The starting design is a 115-residue nanobody against TsaB, a tRNA threonylcarbamoyladenosine biosynthesis protein from Gammaproteobacteria. It sits on a mostly helical surface, using all three CDRs and some framework.

Target sequence: MTTILALDTSTDYCSVAIWREGLLASRDEHLPRQHTRQLLPMVDEVLREASMSLKDVDAIAFGAGPGSFTGLRICLGFAQGLAYSVDVPLIPVSTLCAVALAASERFSESDVTVLQDARMNELYVGHYRGKTAAQISPVNQDRLLKPNDISVDASSWVVGDGLDLLSDELQEALKPRYLGSVAPSARYIAALALPLFESGATVPAHLAEPVYLRNEVSWQKRVKKSDAINP

Starting nanobody: EVQLVESGGGLVQAGESLRLSCAASGSISDVIWAGWYRQPPGKQREGVAAIFEDGTTFYAESVKGRFAISKANAKNTVYLQMNSLRPEDTAVYYCKVFTPEGDYWGQGTQVTVSS

The two are predicted to dock like this:
């Protein structure tokens, strides 16, 4: 039986879940600017509630983005540290896919477009179809787009906090299909990670990276240059 | 621009101890963890130990019980105490500091353990 520990700190929420044949325990806390202090205690609480130790974990899943640059790195840092102690792989999971799964589960809709405010008058956009973690898949890649470049299929339901960035005309057109905001909870990241683990879509902890859609080339150059300077 | 400088490496006999130090040239804010990687001859870099801001420590299975990581915040320094050294611990050891804003790496220090 596969045991997955999942983390997300891509939002102001700190989220932890443990999964083995279903959700065993989870915690979701609104902890702005407190993620670094509370994440490890929350992991301990979740493991204790599940009557498990970190040694029982087969993989650690994390919200890989897109999302807040700082939040994604906090999540990655903790996932990497935990994985070293038990020598397990990491499973990066799209935070937009997790939001889409959460929305699909809550509202019983199977075609979901996530519009998330990416700041600087841009949006993270994901389009997903499927009602379960095993079935959900992207219609296209997660993207960073300007409001004028947004289009939403007529069959798709809309979630996220980015609706207000769109033109007045598009906002009005989408309102009847808007479901509100939904957070990428670690329970959905864990559920999505299971089929990824079974298919071998894992990474060694030291090679894991978040998805940085904004200025992706710039961020990659910074990381690569740091590695090259310090052999 | 903050630099990490490792020291304390060298040649020792199996069973002996070494203590590595990693000193930052200036203050680094919002550290998530600081730690050590190593690159054995002809192998990929691998994680050794990490210490989080709250003092929580994590170790690779191959070094548990033999190595101890610690920090001295007043000196901006992280230490790796390496006891009961084995020839397979021979590697270049690198310090890393992980922050929300980016990574810092040291230049590396050689540790050689002879039989």
């Amino acid at each position: 039986m596969t045991t997955i520990l999942a983390l997300d700190t891509s939002t102001d929420y700190c989220s932890v879940a443990i999964w083995r044949e279903g959700l065993l325990a989870s915690r979701d806390e609104h902890l702005p600017r407190q993620h670094t202090r509370q994440l490890l205690p929350m992991v301990d609480e979740v493991l204790r509630e599940a009557s498990m130790s970190l040694k029982d974990v087969d993989a650690i899943a994390f919200g890989a983005g897109p999302g807040s640059f700082t939040g994604l790195r906090i999540c990655l840092g903790f996932a990497q540290g935990l994985a070293y102690s038990v020598d397990v792989p990491l499973i990066p999971v799209s935070t937009l896919c997790a939001v889409a799964l959460a929305a699909s589960e809550r509202f019983s809709e199977s075609d979901v477009t996530v519009l998330q405010d990416a700041r600087m008058n841009e949006l993270y956009v994901g389009h997903y179809r499927g009602k379960t973690a095993a079935q959900i898949s992207p219609v296209n890649q997660d993207r960073l787009l300007k409001p004028n470049d947004i289009s939403v299929d007529a069959s798709s339901w809309v979630v996220g906090d980015g609706l207000d960035l769109l033109s007045d005309e598009l906002q009005e057109a989408l309102k009847p299909r808007y479901l509100g905001s939904v957070a990428p909870s670690a329970r959905y990241i864990a559920a999505l990670a299971l089929p990824l683990f079974e298919s071998g879509a894992t990474v060694p902890a030291h090679l894991a990276e978040p998805v940085y859609l904004r200025n992706e080339v710039s961020w990659q150059k910074r990381v690569k240059k740091s590695d090259a300077i310090n052999p | 621009e903050v630099q990490l400088v490792e020291s304390g490496g060298g040649l020792v006999q199996a069973g002996e101890s070494l203590r590595l130090s990693c000193a930052a040239s200036g203050s680094i804010s919002d550290v998530i963890w600081a730690g050590w990687y190593r690159q054995p001859p002809g192998k990929q870099r691998e994680g050794v130990a990490a210490i989080f801001e709250d003092g929580t420590t994590f170790y690779a299975e191959s070094v548990k019980g033999r190595f101890a990581i610690s920090k001295a915040n007043a000196k901006n320094t992280v230490y790796l105490q390496m006891n009961s050294l084995r020839p397979e611990d021979t590697a270049v050891y690198y310090c890393k500091v992980f922050t929300p804003e980016g990574d810092y790496w040291g230049q590396g220090t050689q540790v050689t353990v002879s039989s």

Numbering runs sequentially along each chain, without an antibody scheme. All structures and binding effects here are computed, and none is measured.

The binder's I32, W33, F52, F58 and F98 line the target's helical stretch from R73 to S85. In CDR3, D103 forms a salt bridge with target R73, which also hydrogen-bonds to the loop's backbone.

## Variant 1: I32W

I32W in CDR1 makes the nanobody less likely to bind, by the model. The isoleucine rests against target I74 and F78. Tryptophan may be too bulky there, though the variant has no reliable pose to check.

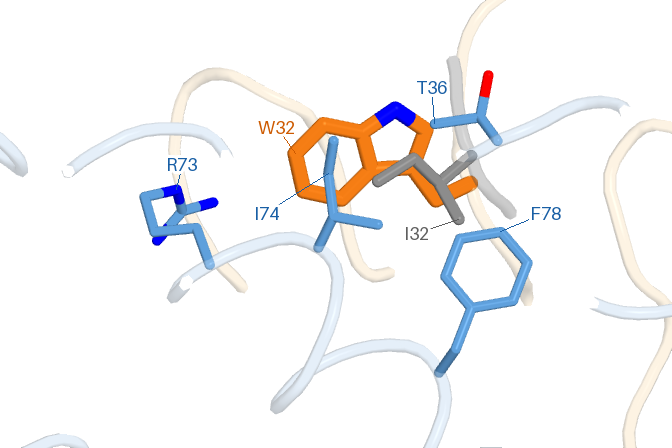
I32W beside target I74 and F78, with the old side chain gray, the new one orange and target residues blue. Each close-up shows one of several predicted models, with close polar atoms joined by dashes; the text goes by what most predictions agree on, which may be fewer bonds.

## Variant 2: F52H

With F52H in CDR2, predicted binding becomes far less likely. Phenylalanine covers a nonpolar patch formed by target L40, F78 and G81. The variant cannot be placed confidently, but a smaller, polar ring plausibly suits that patch poorly.

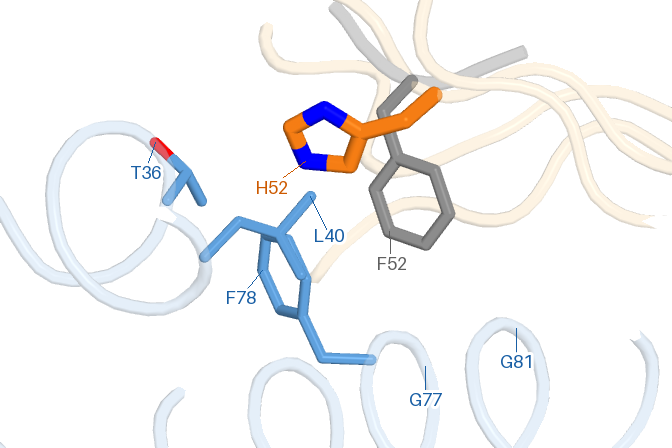
F52H with target L40, F78 and G81.

## Variant 3: F98K

The model finds F98K, in CDR3, much less likely to bind. The original ring lies against target R73, L76 and G77. No dependable pose emerges, but lysine would replace a flat packing surface with a positive charge near that arginine.

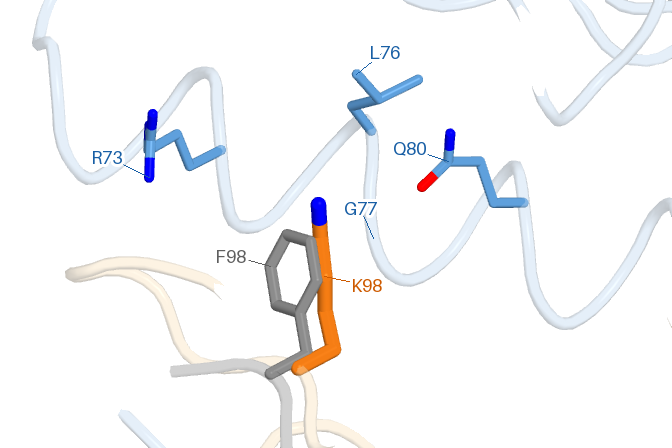
F98K with target R73, L76, G77 and Q80.

## Variant 4: E101W

E101W in CDR3 leaves the modelled chance of binding about the same. A hydrogen bond to target T70 gives way to glancing contact with F69 and R73, while binder I32 picks up target G77. That bond seems dispensable or compensated, and the mutation is not kept.

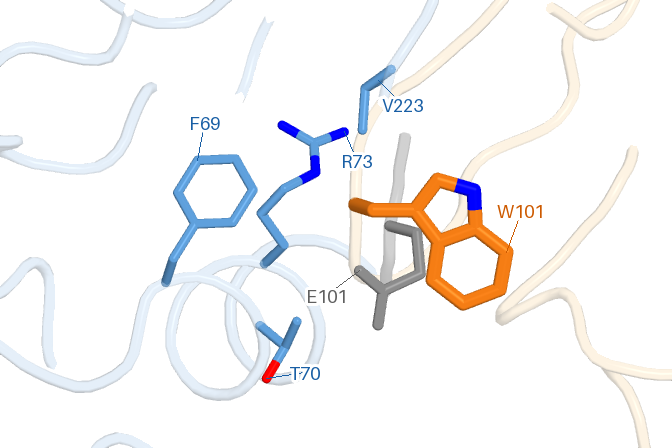
E101W near target F69, T70 and R73.

## Variant 5: F98H

F98H is far less likely to bind, according to the model. It yields no trustworthy pose to compare with phenylalanine's packing against target R73, L76 and G77. Taken with the lysine result, this suggests that hydrophobicity matters here and a ring alone is insufficient.

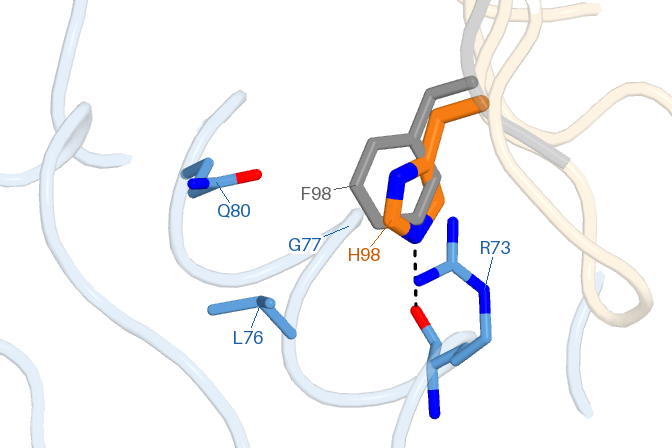
F98H with target R73, L76, G77 and Q80.

## Variant 6: Y59E

The prediction hardly moves for Y59E in CDR2. Tyrosine only grazes target Y84 and S85, and glutamate grazes S85, so little is apparently at stake. Binder W105 gains contact with target D227, but the starting design remains the running best.

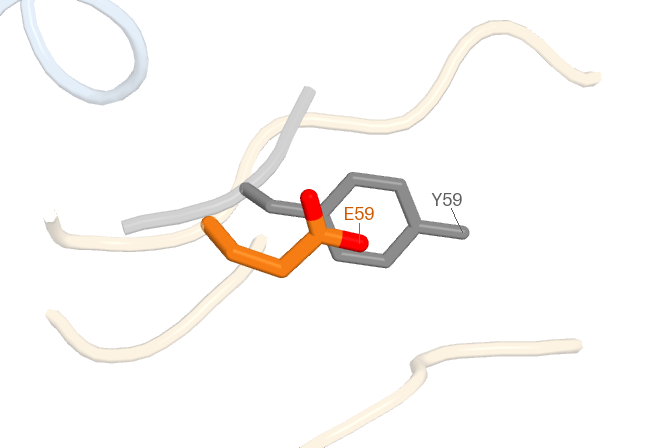
Y59E, with no target residue near enough to draw.

## Variant 7: W33F

W33F in CDR1 is more likely to bind, by the model. Tryptophan touches target G77 and hydrogen-bonds to its backbone. Phenylalanine gives up that bond but fits against G77, Q80, G81 and Y84.

Elsewhere, binder K96 gains a hydrogen bond to target Q80, binder F98 also reaches Q80, and binder I32 meets G77, while binder P100 loses target T70. The smaller ring may let the whole face settle more closely onto the helix. W33F is carried forward.

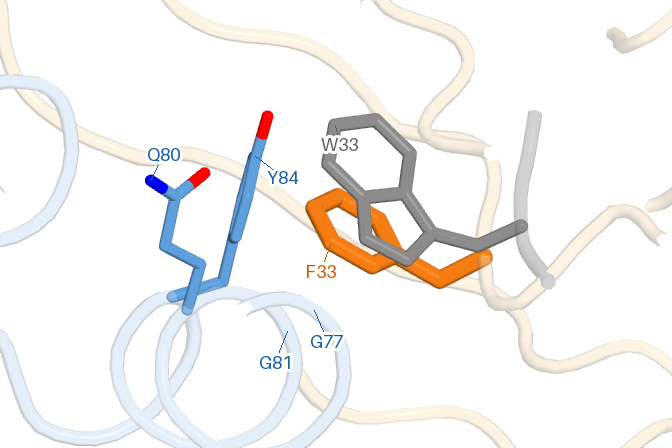
W33F with target G77, Q80, G81 and Y84.

## Variant 8: F58L and G102R

Together, F58L in CDR2 and G102R in CDR3 make predicted binding far more likely. Leucine retains the ring's contacts with target L54 and L82, though not S85. Glycine 102 only brushes target R73 and W219, whereas the arginine makes a backbone hydrogen bond to R73.

Replacing a flexible glycine may steady the loop in a useful shape, but neither mutation is tested alone, so the credit cannot be divided. Both join W33F in the running best.

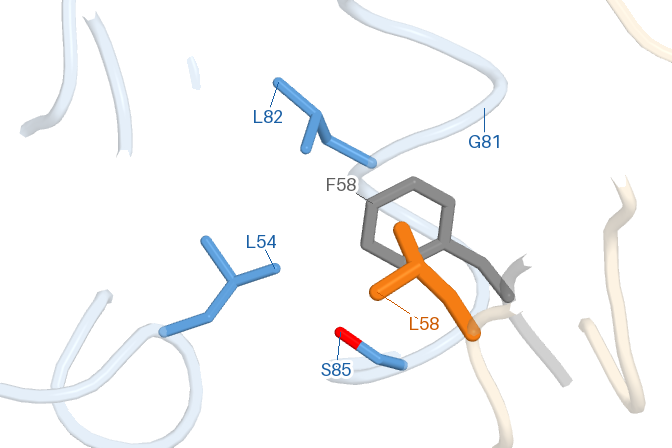
F58L with target L54, L82 and S85.

## Variant 9: Y59S and D103L

Pairing Y59S with D103L sharply lowers the computed likelihood of binding. Position 59 stays marginal, skimming target Y84 and S85. Leucine 103 finds target W219 and V223 but forfeits the salt bridge to R73, and binder F98, T99 and R102 lose their hold on that arginine too. This points to D103L as the likelier cause, without isolating it.

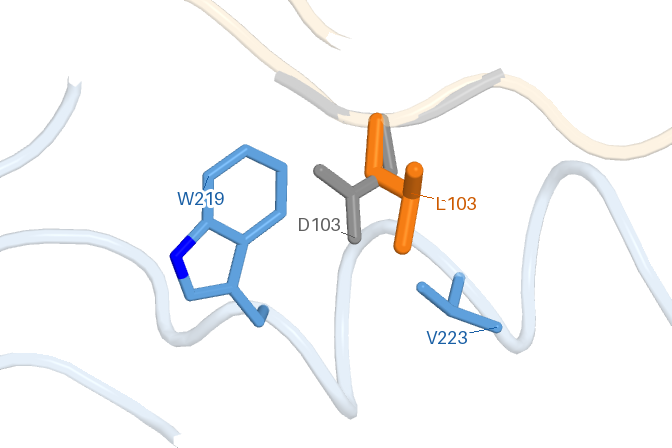
D103L near target W219 and V223, with the old binder laid onto the new pose.

## Variant 10: K96R

K96R in CDR3 leaves the design much less likely to bind in the model. Arginine preserves the hydrogen bond to target Q80, yet binder F98 loses Q80 and binder D103 loses its salt bridge to target R73. The charge is unchanged, so the larger head group probably disturbs its neighbours.

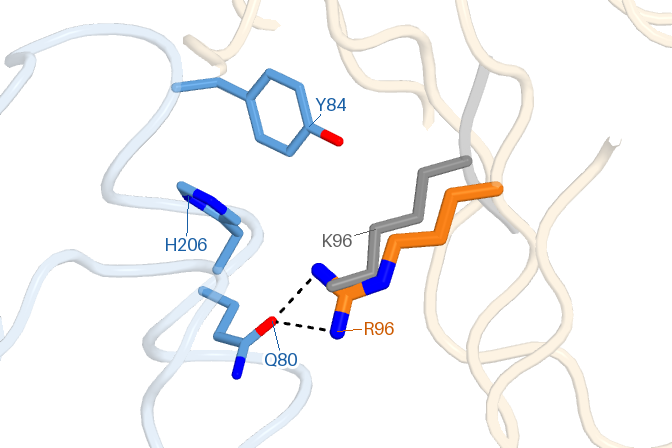
K96R with target Q80, Y84 and H206.

## Variant 11: G35F

Modelled binding is far less likely after G35F in CDR1. Glycine scarcely reaches target Y84, while phenylalanine presses against it. The pose shifts, separating binder F33 from target Q80 and Y84, and binder I32 from target G77. The added ring seems to act as a wedge.

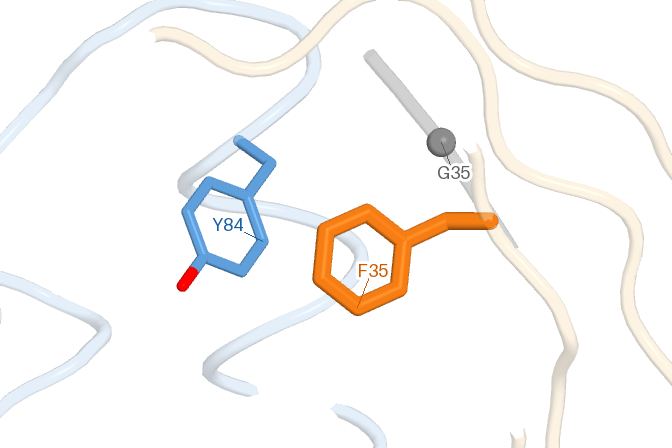
G35F beside target Y84.

## Variant 12: G35F and L58F

G35F combined with the reversion L58F is also much less likely to bind than the running best, by the model. F58 adds target S85 to leucine's contacts with L54 and L82. However, F35 again meets target Y84, with a shifted pose and the same losses at binder I32 and F33. G35F alone suffices for a large drop, so this says little about position 58.

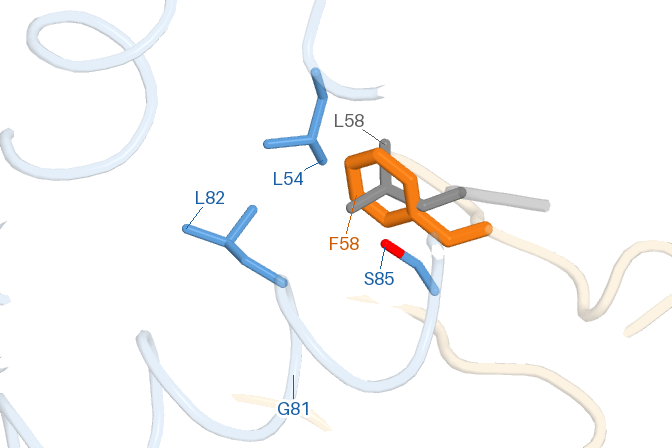
L58F with target L54, L82 and S85.

## Variant 13: P100R

P100R in CDR3 is predicted to be about as likely to bind as the running best. Arginine keeps proline's contact with target I74 and the backbone hydrogen bond to R73, adding packing against T70 and a hydrogen bond to T36. These contacts do not explain the lack of gain, and the mutation is not kept.

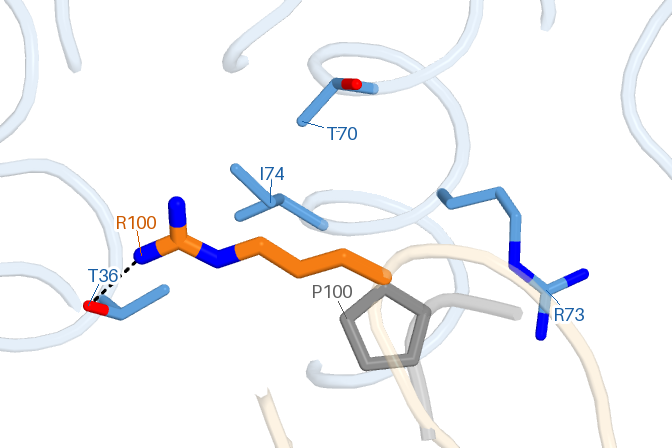
P100R with target T36, T70, R73 and I74.

## Variant 14: P100Y

The model sees essentially no change with P100Y. Tyrosine preserves the interactions with target R73 and I74 and extends over T36 and T70. Again, touching more of the target does not guarantee a better prediction, and proline stays.

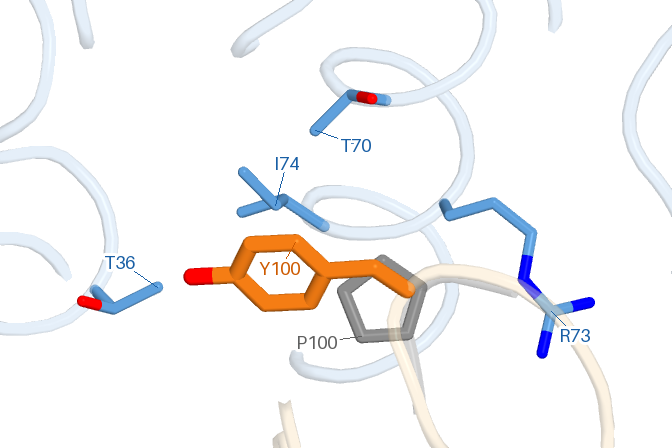
P100Y with target T36, T70, R73 and I74.

## Variant 15: F52L and D54E

The CDR2 pair F52L and D54E makes computed binding far less likely. Beforehand, F52 covers target L40, F78 and G81, while D54 only skims L40. Afterwards there is no reliable pose. Losing the phenyl ring is the stronger suspect, consistent with F52H, although D54E could contribute.

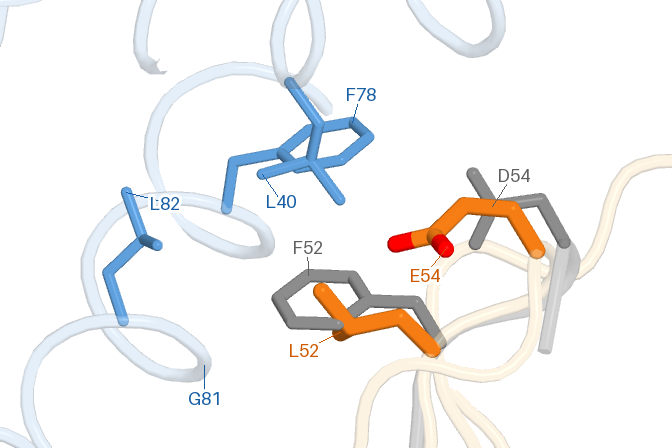
F52L and D54E with target L40, F78, G81 and L82.

## Variant 16: G35N and K96A

With G35N and K96A, the predicted chance of binding falls steeply. Alanine cannot supply lysine's hydrogen bond to target Q80, and asparagine adds bulk where glycine just reaches target Y84. Either could be responsible, and the pose is too uncertain to tell.

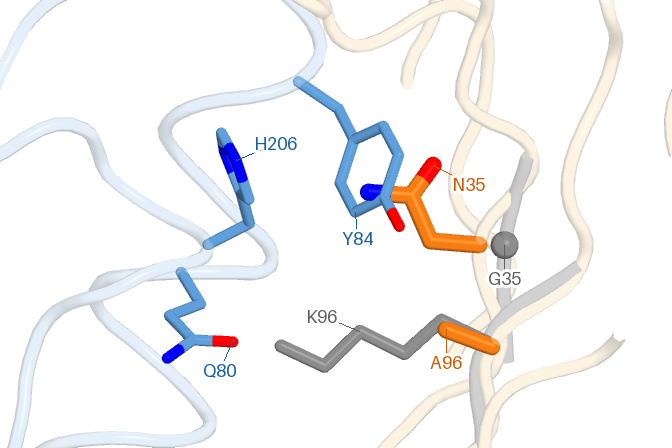
K96A and G35N near target Q80, Y84 and H206, with the variant laid onto the earlier design's pose.

## Variant 17: P100I

P100I makes the nanobody more likely to bind, by the model. Isoleucine keeps target I74 and the backbone hydrogen bond to R73, and adds packing against T70. Arginine and tyrosine reach T70 too, so that contact alone is not the explanation. A compact, branched hydrophobe may simply fit better. The mutation is kept.

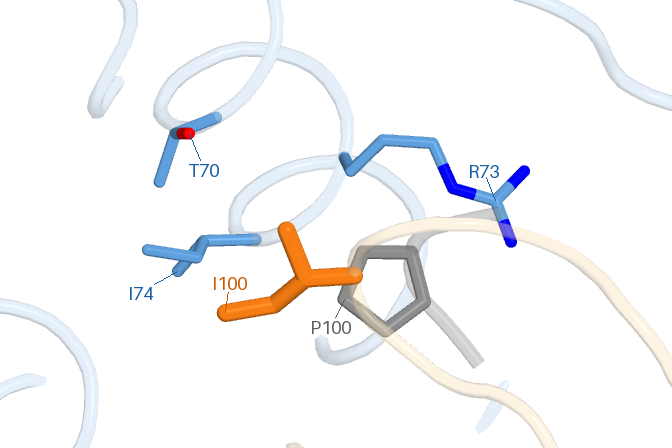
P100I with target T70, R73 and I74.

## What this target wants

The best design carries W33F, F58L, P100I and G102R. It has a confidently predicted interface and, by the model, is far more likely to bind than the start.

Final nanobody: EVQLVESGGGLVQAGESLRLSCAASGSISDVIFAGWYRQPPGKQREGVAAIFEDGTTLYAESVKGRFAISKANAKNTVYLQMNSLRPEDTAVYYCKVFTIERDYWGQGTQVTVSS

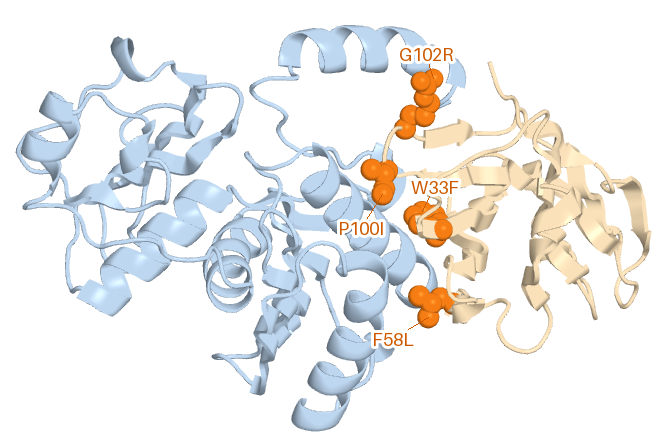
The final complex, with the target pale blue, the binder pale orange and side chains that differ from the start as orange spheres.

The predictions favor a closely fitted hydrophobic face over the target's R73 to S85 stretch and neighbouring L40. On the binder, that means phenylalanine at 33, 52 and 98, and isoleucine at 32 and 100. Leucine at 58 and arginine at 102 are favored as a pair. The polar anchors are binder K96 to target Q80, and binder D103 plus the CDR3 backbone to target R73. Binder positions 59 and 101 tolerate the single mutations tried.

The predictions argue against polar replacements at binder 52 or 98, extra bulk at 32, 35 or 96, and new contacts that come at the expense of the network around target R73.